# Reading a helical minibinder, mutation by mutation

The target is a bacterial cytoplasmic protein; the sequence shown may be one domain of it.

Target sequence: MQAYHDQQALIDAIQLTLNKFIAEFSDIPENERDLRLAGVERTPGEMLAYNVGWTALLLDWERQEKAGLAVQTPAPDYKWNNLGGLYQEFYAQYANENLAALQRHLIDNVAAITKWLATLSNAEFFDPGQRQWANNTAQWPLWKWVHINTVAPFRTFRTKIRKWKRVRKETFTD

Starting binder, the first working design: MVKLTEEDKELLDYFLEHSPGEARSYILAAMQGPDTAKQYRALIKKARKNKGNPDLDEYFDPEDIE

Co-folded model of the target and the binder:
Amino acid sequence: MQAYHDQQALIDAIQLTLNKFIAEFSDIPENERDLRLAGVERTPGEMLAYNVGWTALLLDWERQEKAGLAVQTPAPDYKWNNLGGLYQEFYAQYANENLAALQRHLIDNVAAITKWLATLSNAEFFDPGQRQWANNTAQWPLWKWVHINTVAPFRTFRTKIRKWKRVRKETFTD
Amino acid sequence: MVKLTEEDKELLDYFLEHSPGEARSYILAAMQGPDTAKQYRALIKKARKNKGNPDLDEYFDPEDIE
């Protein structure tokens, strides 16, 4: 996992990987939002909803702790070894958002995350133990929690949506 | 009390980068604490076998761990 020199380096990486991921949806019609293809686990809608869900949770963990609340991660009804149910909840929660709306929602969540990152001191960004919601036995700093919920999945899902498009072309081309 | 080695953490970080599904769930649970170390030794063994494909979700079967 690649480390970042400062907060701006992570902000730039998030924005770059988001832009590349979002761009892949420009040629996907809205009526294929929920089209499941053989050999591809998720639909275009699910790939976007997954990322909207995680970016929303990250912002919510920070909001709760700033409000003086004890944060239960990943969520009150889900444990870390049982994320399958949480993924399904993301898909259901955003089921009424079309591809364009999901993309805008993800863009807005990322804008909030990058604004928040710009407010972090170096100690907050690099040192373990700066947030109760981020504490773990692996002693992760905040940048790593942000990376695995932005840069990493934006890269991975760019690969997956590109695979969906290849399979789609093969499926409907004679 | 069994804890993840630095080598194991680095290996799981490598796969966390590329594994957004069930494997992500078990990797993140391992990073939280030691109570599931037996399950994560099985996960580590599977991760070592599949270094050529960093997306463990393509090879992951929860029954192999549970």

Every structure and outcome below is computed, not measured; no experiment has tested any of them.

## S25F + Q32L

Would S25F + Q32L strengthen how the binder grips the target? No, the predicted grip is far weaker, and the working design stays as it is. Both positions sit on the binder's second helix. S25's side chain hydrogen-bonds to the backbone of the target's W80, N82 and L83, while Q32 packs against W80 and pairs backbone to backbone with T137. The model finds no reliable placement for the variant, so its new contacts can't be read. Phenylalanine is large and cannot hydrogen-bond through its side chain, which probably suits the S25 site poorly, though Q32L may share the blame.

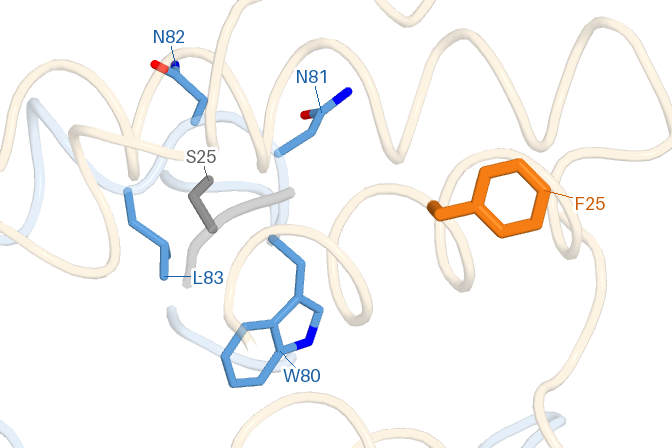
S25F, with the old side chain in gray, the new one in orange and the target's W80, N81, N82 and L83 in blue, the variant laid onto the earlier design's pose. Dashes in these pictures mark polar contacts in a single prediction; only those that persist from model to model count as bonds in the text.

## H18R + S25H + Q32L

Where does the H18R + S25H + Q32L variant stand relative to the working design? Far behind it in predicted binding, so nothing is carried forward. H18, on the first helix, only brushes the target's T156, so it has little to lose. S25 again gives up its hydrogen bonds to the backbone of W80, N82 and L83, and Q32 its place beside W80 and T137. Once more the model settles on no dependable pose. Histidine is polar but much bulkier than serine, so size may matter at S25; the three mutations cannot be separated here.

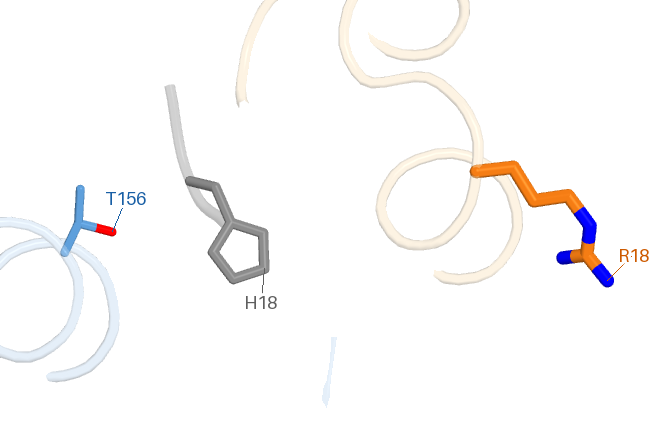
H18R near the target's T156, the variant laid onto the earlier design's pose.

## P20L + M31L

Verdict on P20L + M31L? Detrimental, by a large predicted margin; the working design stands. P20 lies in the loop between the first two helices. Its backbone hydrogen-bonds to the target's Y50 and Y87, and its ring packs among Y50, T156, F157 and K160. M31, on the second helix, packs on A138 and W140 and pairs through its backbone with T137 and A138. Both sites are busy, and the variant has no trustworthy pose to show which change does the damage.

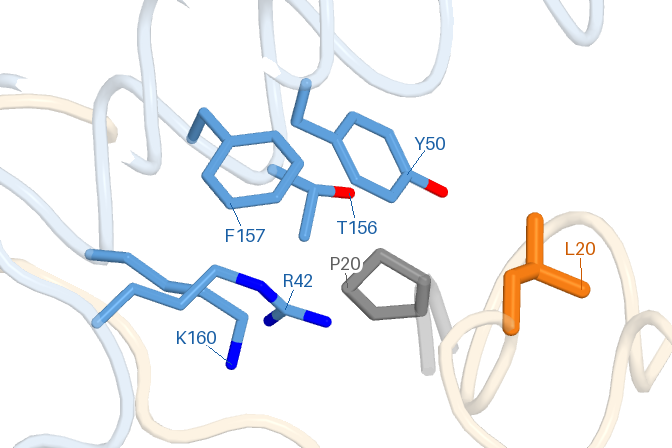
P20L beside the target's R42, Y50, T156, F157 and K160, the variant laid onto the earlier design's pose.

## H18N + Q32I

Would H18N + Q32I strengthen the binder's hold? No, it is predicted to weaken it greatly, and the working design is kept. H18 has only its faint touch on the target's T156. Q32 has more at stake: packing on W80 and backbone hydrogen bonds with T137. That makes Q32I the likelier culprit, but this is an inference, since the model gives no clear pose and the two mutations arrive together.

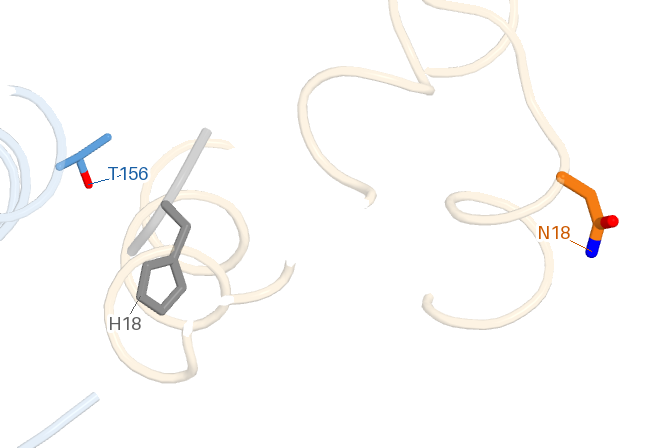
H18N near the target's T156, the variant laid onto the earlier design's pose.

## P20T + P34E

Where does the P20T + P34E variant stand? Ahead of the working design in predicted binding, so it becomes the new one. T20's backbone still hydrogen-bonds to the target's Y50 and Y87 and now reaches R42 as well. Its side chain adds a hydrogen bond to R42, something proline's side chain cannot make, which may help. It still packs on T156, F157 and K160. E34, in the loop after the second helix, merely comes near W80 and N81. Elsewhere, the binder's L4 now packs on A138, while Q32 loses its backbone pairing with T137. The gain belongs to the pair, not provably to T20 alone.

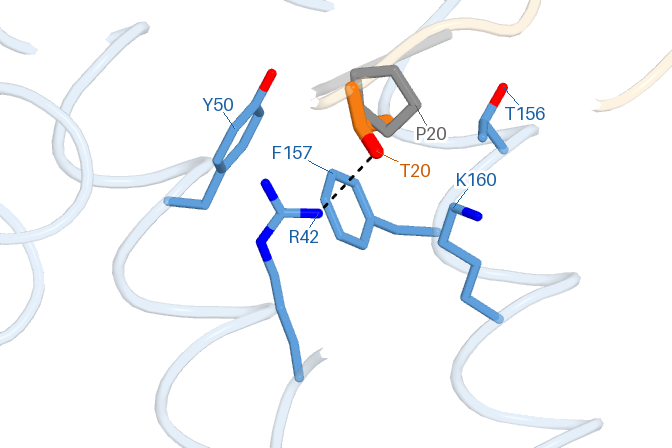
P20T beside the target's R42, Y50, T156, F157 and K160.

## R24L + M31V

Verdict on R24L + M31V? Detrimental, with a large predicted loss; the working design remains. R24, on the second helix, hydrogen-bonds through its side chain to the target's N149 and to the backbone of I148. M31 packs on A138 and W140 and pairs with the backbone of T137 and A138. The variant's pose is too uncertain to read. Leucine cannot replace arginine's hydrogen bonds, a plausible part of the loss, but M31V is not cleared.

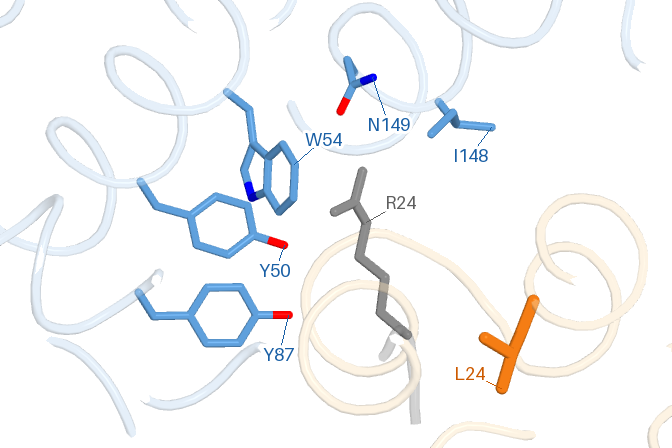
R24L near the target's Y50, W54, Y87, I148 and N149, the variant laid onto the earlier design's pose.

## L16E + D55E

Would L16E + D55E strengthen the grip? No, it is predicted to be far weaker, and the working design carries on. L16 faces the target from the first helix, packing on W140 and I148. D55, in a later loop, forms a salt bridge with K160. D55E keeps the negative charge, whereas L16E puts a charge where a greasy side chain was packing, so L16E looks the more likely cause. With no confident pose, that stays an inference.

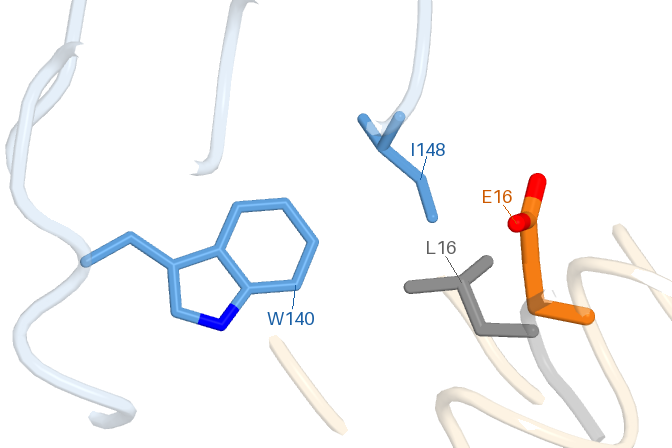
L16E beside the target's W140 and I148.

## L4P + S25A + Y26K

Where does the L4P + S25A + Y26K variant stand? Behind the working design, by a plain predicted margin, so it is not adopted. This time the contacts are readable. P4 loses L4's packing on the target's A138. A25 still packs on L83 but gives up serine's hydrogen bonds to the backbone of W80, N82 and L83. In exchange, K26 hydrogen-bonds to the backbone of N81, where Y26 made only light contact, and E34 does the same. The new bonds apparently do not repay the losses.

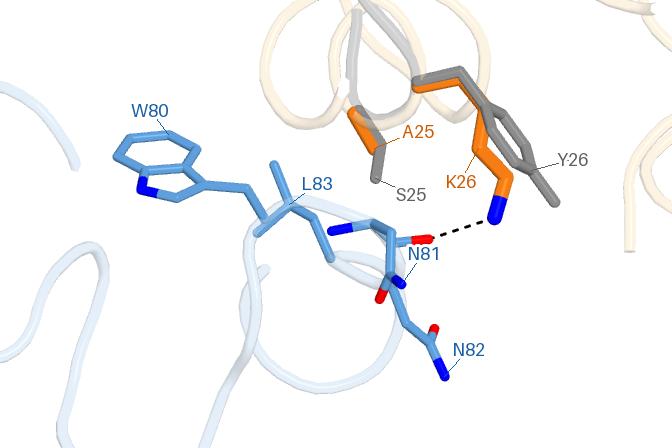
S25A and Y26K beside the target's W80, N81, N82 and L83.

## M31I + G52D + E58K

Verdict on M31I + G52D + E58K? Beneficial, according to the prediction, and it becomes the new working design. I31 keeps its packing on the target's W140 and its backbone pairing with T137, trading contact with A138 for contact with N136. Nearby, Q32 gains a hydrogen bond to N136, and E34 one to the backbone of W80. D52 and K58, both in loops, touch nothing on the target, as was true of the residues they replace. The contacts therefore point towards I31, without proving that it acts alone.

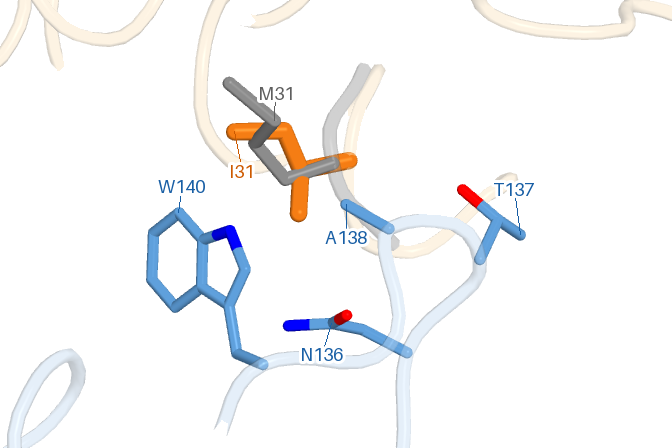
M31I beside the target's N136, T137, A138 and W140.

## D13Q + L16E + I31V

Would D13Q + L16E + I31V strengthen the grip? No, a much weaker one is predicted, and the working design stays. On the first helix, D13 packs on the target's M1 and forms a salt bridge with K144; Q13 does neither. E16 takes over a salt bridge with K144 and still packs on W140, but loses I148. V31 keeps I31's main contacts and regains A138. S25 picks up a bond to the backbone of N81, while K9 loses its packing on A138. Moving the negative charge from position 13 to 16 apparently does not compensate for what is lost.

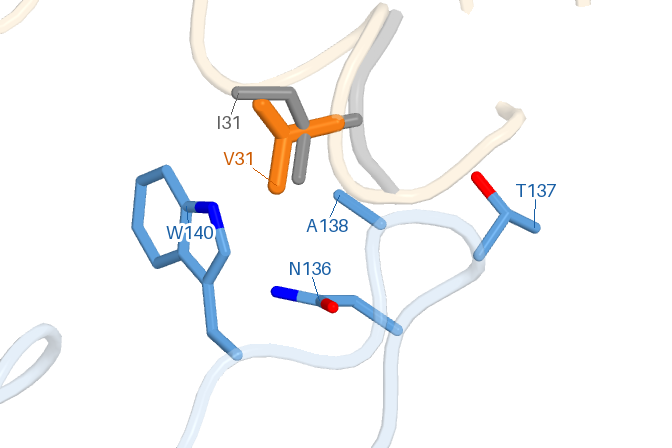
I31V beside the target's N136, T137, A138 and W140.

## D13S + A29L

Where does the D13S + A29L variant stand? Far behind the working design in predicted binding, so it is set aside. S13 loses the salt bridge with the target's K144, as an uncharged side chain must. On the second helix, L29 packs on W80 and N81 just as A29 does. Around them, T20 and R24 each lose a hydrogen bond to Y50, and S25 loses its bond to the backbone of N82. New packing by E17 on M1, R24 on L83 and Q32 on N136 does not make up the difference. Either mutation could lie behind these shifts.

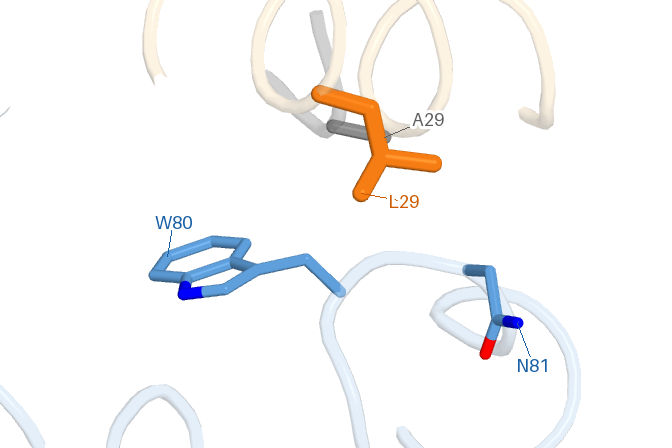
A29L beside the target's W80 and N81.

## T5S + S19N

Verdict on T5S + S19N? Beneficial, the model predicts, and it becomes the new working design. The contacts do not explain why. Position 5, in a loop near the binder's start, touches nothing before or after. S19, in the loop after the first helix, only grazes the target's Y50, and N19 has no steady contact. The variant even loses L16's packing on I148 and D55's salt bridge with K160.

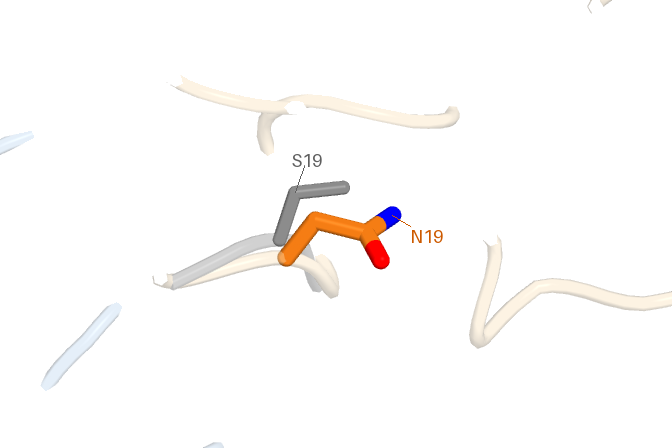
S19N, with no target residue close enough to be drawn.

## A47L + K51I

Would A47L + K51I strengthen the grip? No, predicted binding stays roughly where it was, and the working design is unchanged. A47 is on the third helix and K51 in the loop beyond it; neither touches the target in either form. Elsewhere, D55 and D57 form salt bridges with the target's K160, but D57 also comes close to E41, a like charge, and Q32 loses its hydrogen bond to N136. These gains and losses may offset one another.

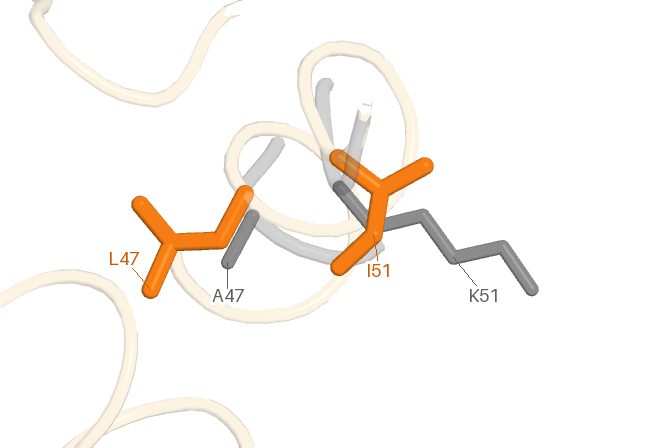
A47L and K51I, with no target residue close enough to be drawn.

## K51I + Y59D + E63K

Where does the K51I + Y59D + E63K variant stand? Behind the working design, with a plain predicted loss, so it is not kept. All three positions lie in loops away from the target, before and after the change. The one contact lost is the backbone hydrogen bond from the binder's G21 to Y87. How such distant mutations would cause that is unclear from the contacts.

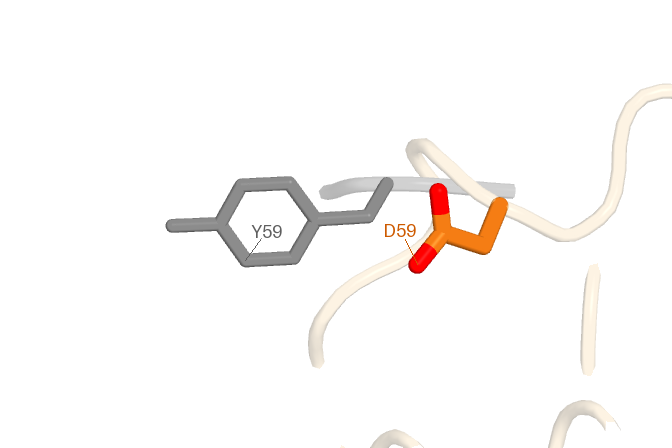
Y59D, the old binder laid onto the new pose, with no target residue close enough to be drawn.

## A47L + Y59D

Verdict on A47L + Y59D? Neutral: predicted binding is about level, and the working design stays. Neither position touches the target. D55 and D57 again gain salt bridges with K160, and D57 again sits near the like-charged E41. Since Y59D costs nothing noticeable here, it is unlikely to account by itself for the previous loss.

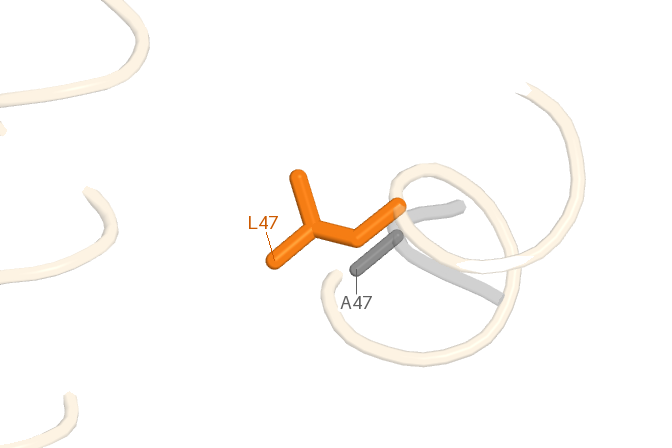
A47L, with no target residue close enough to be drawn.

## T20E + S25L

Would T20E + S25L strengthen the grip? No, it is predicted to be far weaker, and the working design holds. T20 hydrogen-bonds to the target's R42 through its side chain and to R42, Y50 and Y87 through its backbone, while packing on Y50, T156 and F157. S25 still bonds to the backbone of W80, N82 and L83, which leucine's side chain cannot do. That may explain part of the loss, but T20E is not isolated and the pose is unreliable.

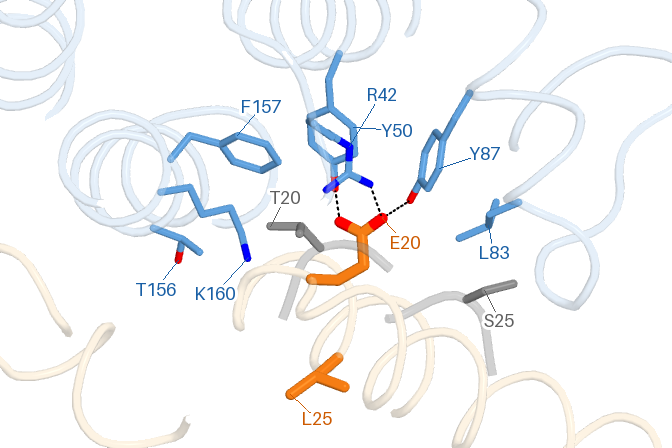
T20E and S25L near the target's R42, Y50, L83, Y87, T156, F157 and K160.

## R24L + I31R

Where does the R24L + I31R variant stand? Far behind the working design in predicted binding, so it goes no further. R24 now hydrogen-bonds to the target's Y50 and N149 and to the backbone of I148, and packs on W54. I31 packs on N136 and W140. The variant swaps a polar, charged residue for a greasy one at 24 and does the reverse at 31, probably mismatching both sites. No clear pose emerges to confirm it.

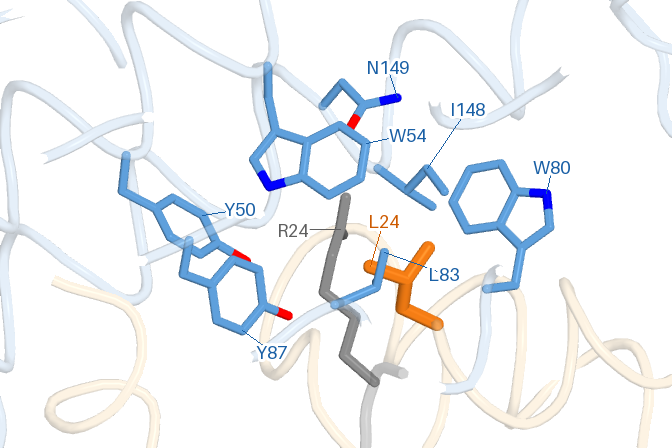
R24L near the target's Y50, W54, W80, L83, Y87, I148 and N149, the variant laid onto the earlier design's pose.

## H18S + G21M + G33N

Verdict on H18S + G21M + G33N? Detrimental, with a large predicted loss; the working design is unchanged. H18 and G33 only graze the target, at T156 and T137. G21, in the loop between the first two helices, hydrogen-bonds through its backbone to Y87. Methionine brings a sizeable side chain where glycine has none, so crowding is a reasonable suspicion, but the variant has no dependable pose and the mutations are not separated.

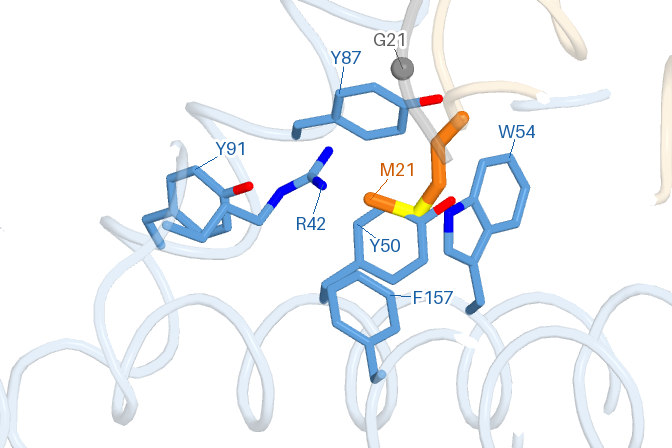
G21M near the target's R42, Y50, W54, Y87, Y91 and F157, the variant laid onto the earlier design's pose.

## The overall best

The T5S + S19N variant remains the best design. Beyond those two mutations it carries P20T, P34E, M31I, G52D and E58K, and its predicted binding is far better than the starting design's.

Final binder: MVKLSEEDKELLDYFLEHNTGEARSYILAAIQGEDTAKQYRALIKKARKNKDNPDLDKYFDPEDIE

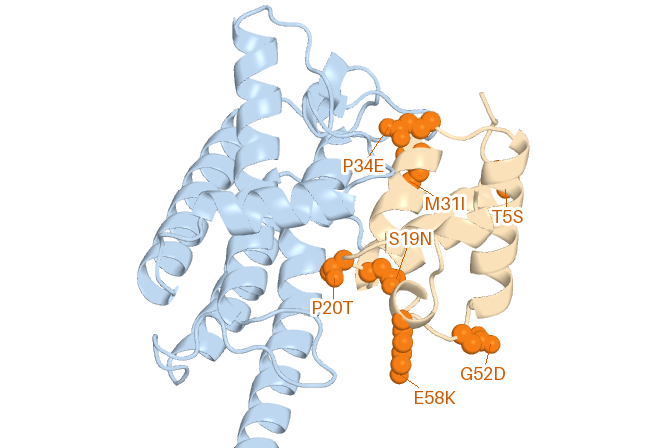
The whole final complex, with the target in pale blue, the binder in pale orange and the side chains that differ from the start as orange spheres.

## What this target wants from a binder

The predictions favor an interface carried by the first two helices and the loop between them. On the first helix, they favor a negative charge at 13 to meet the target's K144, and a greasy residue at 16 against W140. Both variants with L16E and both that replace D13 fall far behind, though always with other mutations. E17, never varied, bonds to H147 and R155.

In the connecting loop, threonine at 20 suits R42 and its neighbors; leucine and glutamate there appear only in losing pairs. Glycine at 21 is best left alone, on the thinner evidence of one combined variant.

On the second helix, position 24 favors arginine for its hydrogen bonds to Y50, N149 and the backbone of I148. Position 25 favors a side chain both small and polar: phenylalanine, histidine, leucine and alanine all appear in losing variants. Position 31 favors isoleucine beside N136 and W140, while leucine, valine and arginine fare poorly in company. Keeping glutamine at 32 is prudent, since every variant that replaces it loses heavily.

What to avoid, then, is charge at 16, greasy residues at 24 and bulk at 25. Positions away from the interface deserve some caution too: most such changes look harmless, yet one combination of them lowers predicted binding, and the gain from T5S + S19N has no visible cause in the contacts.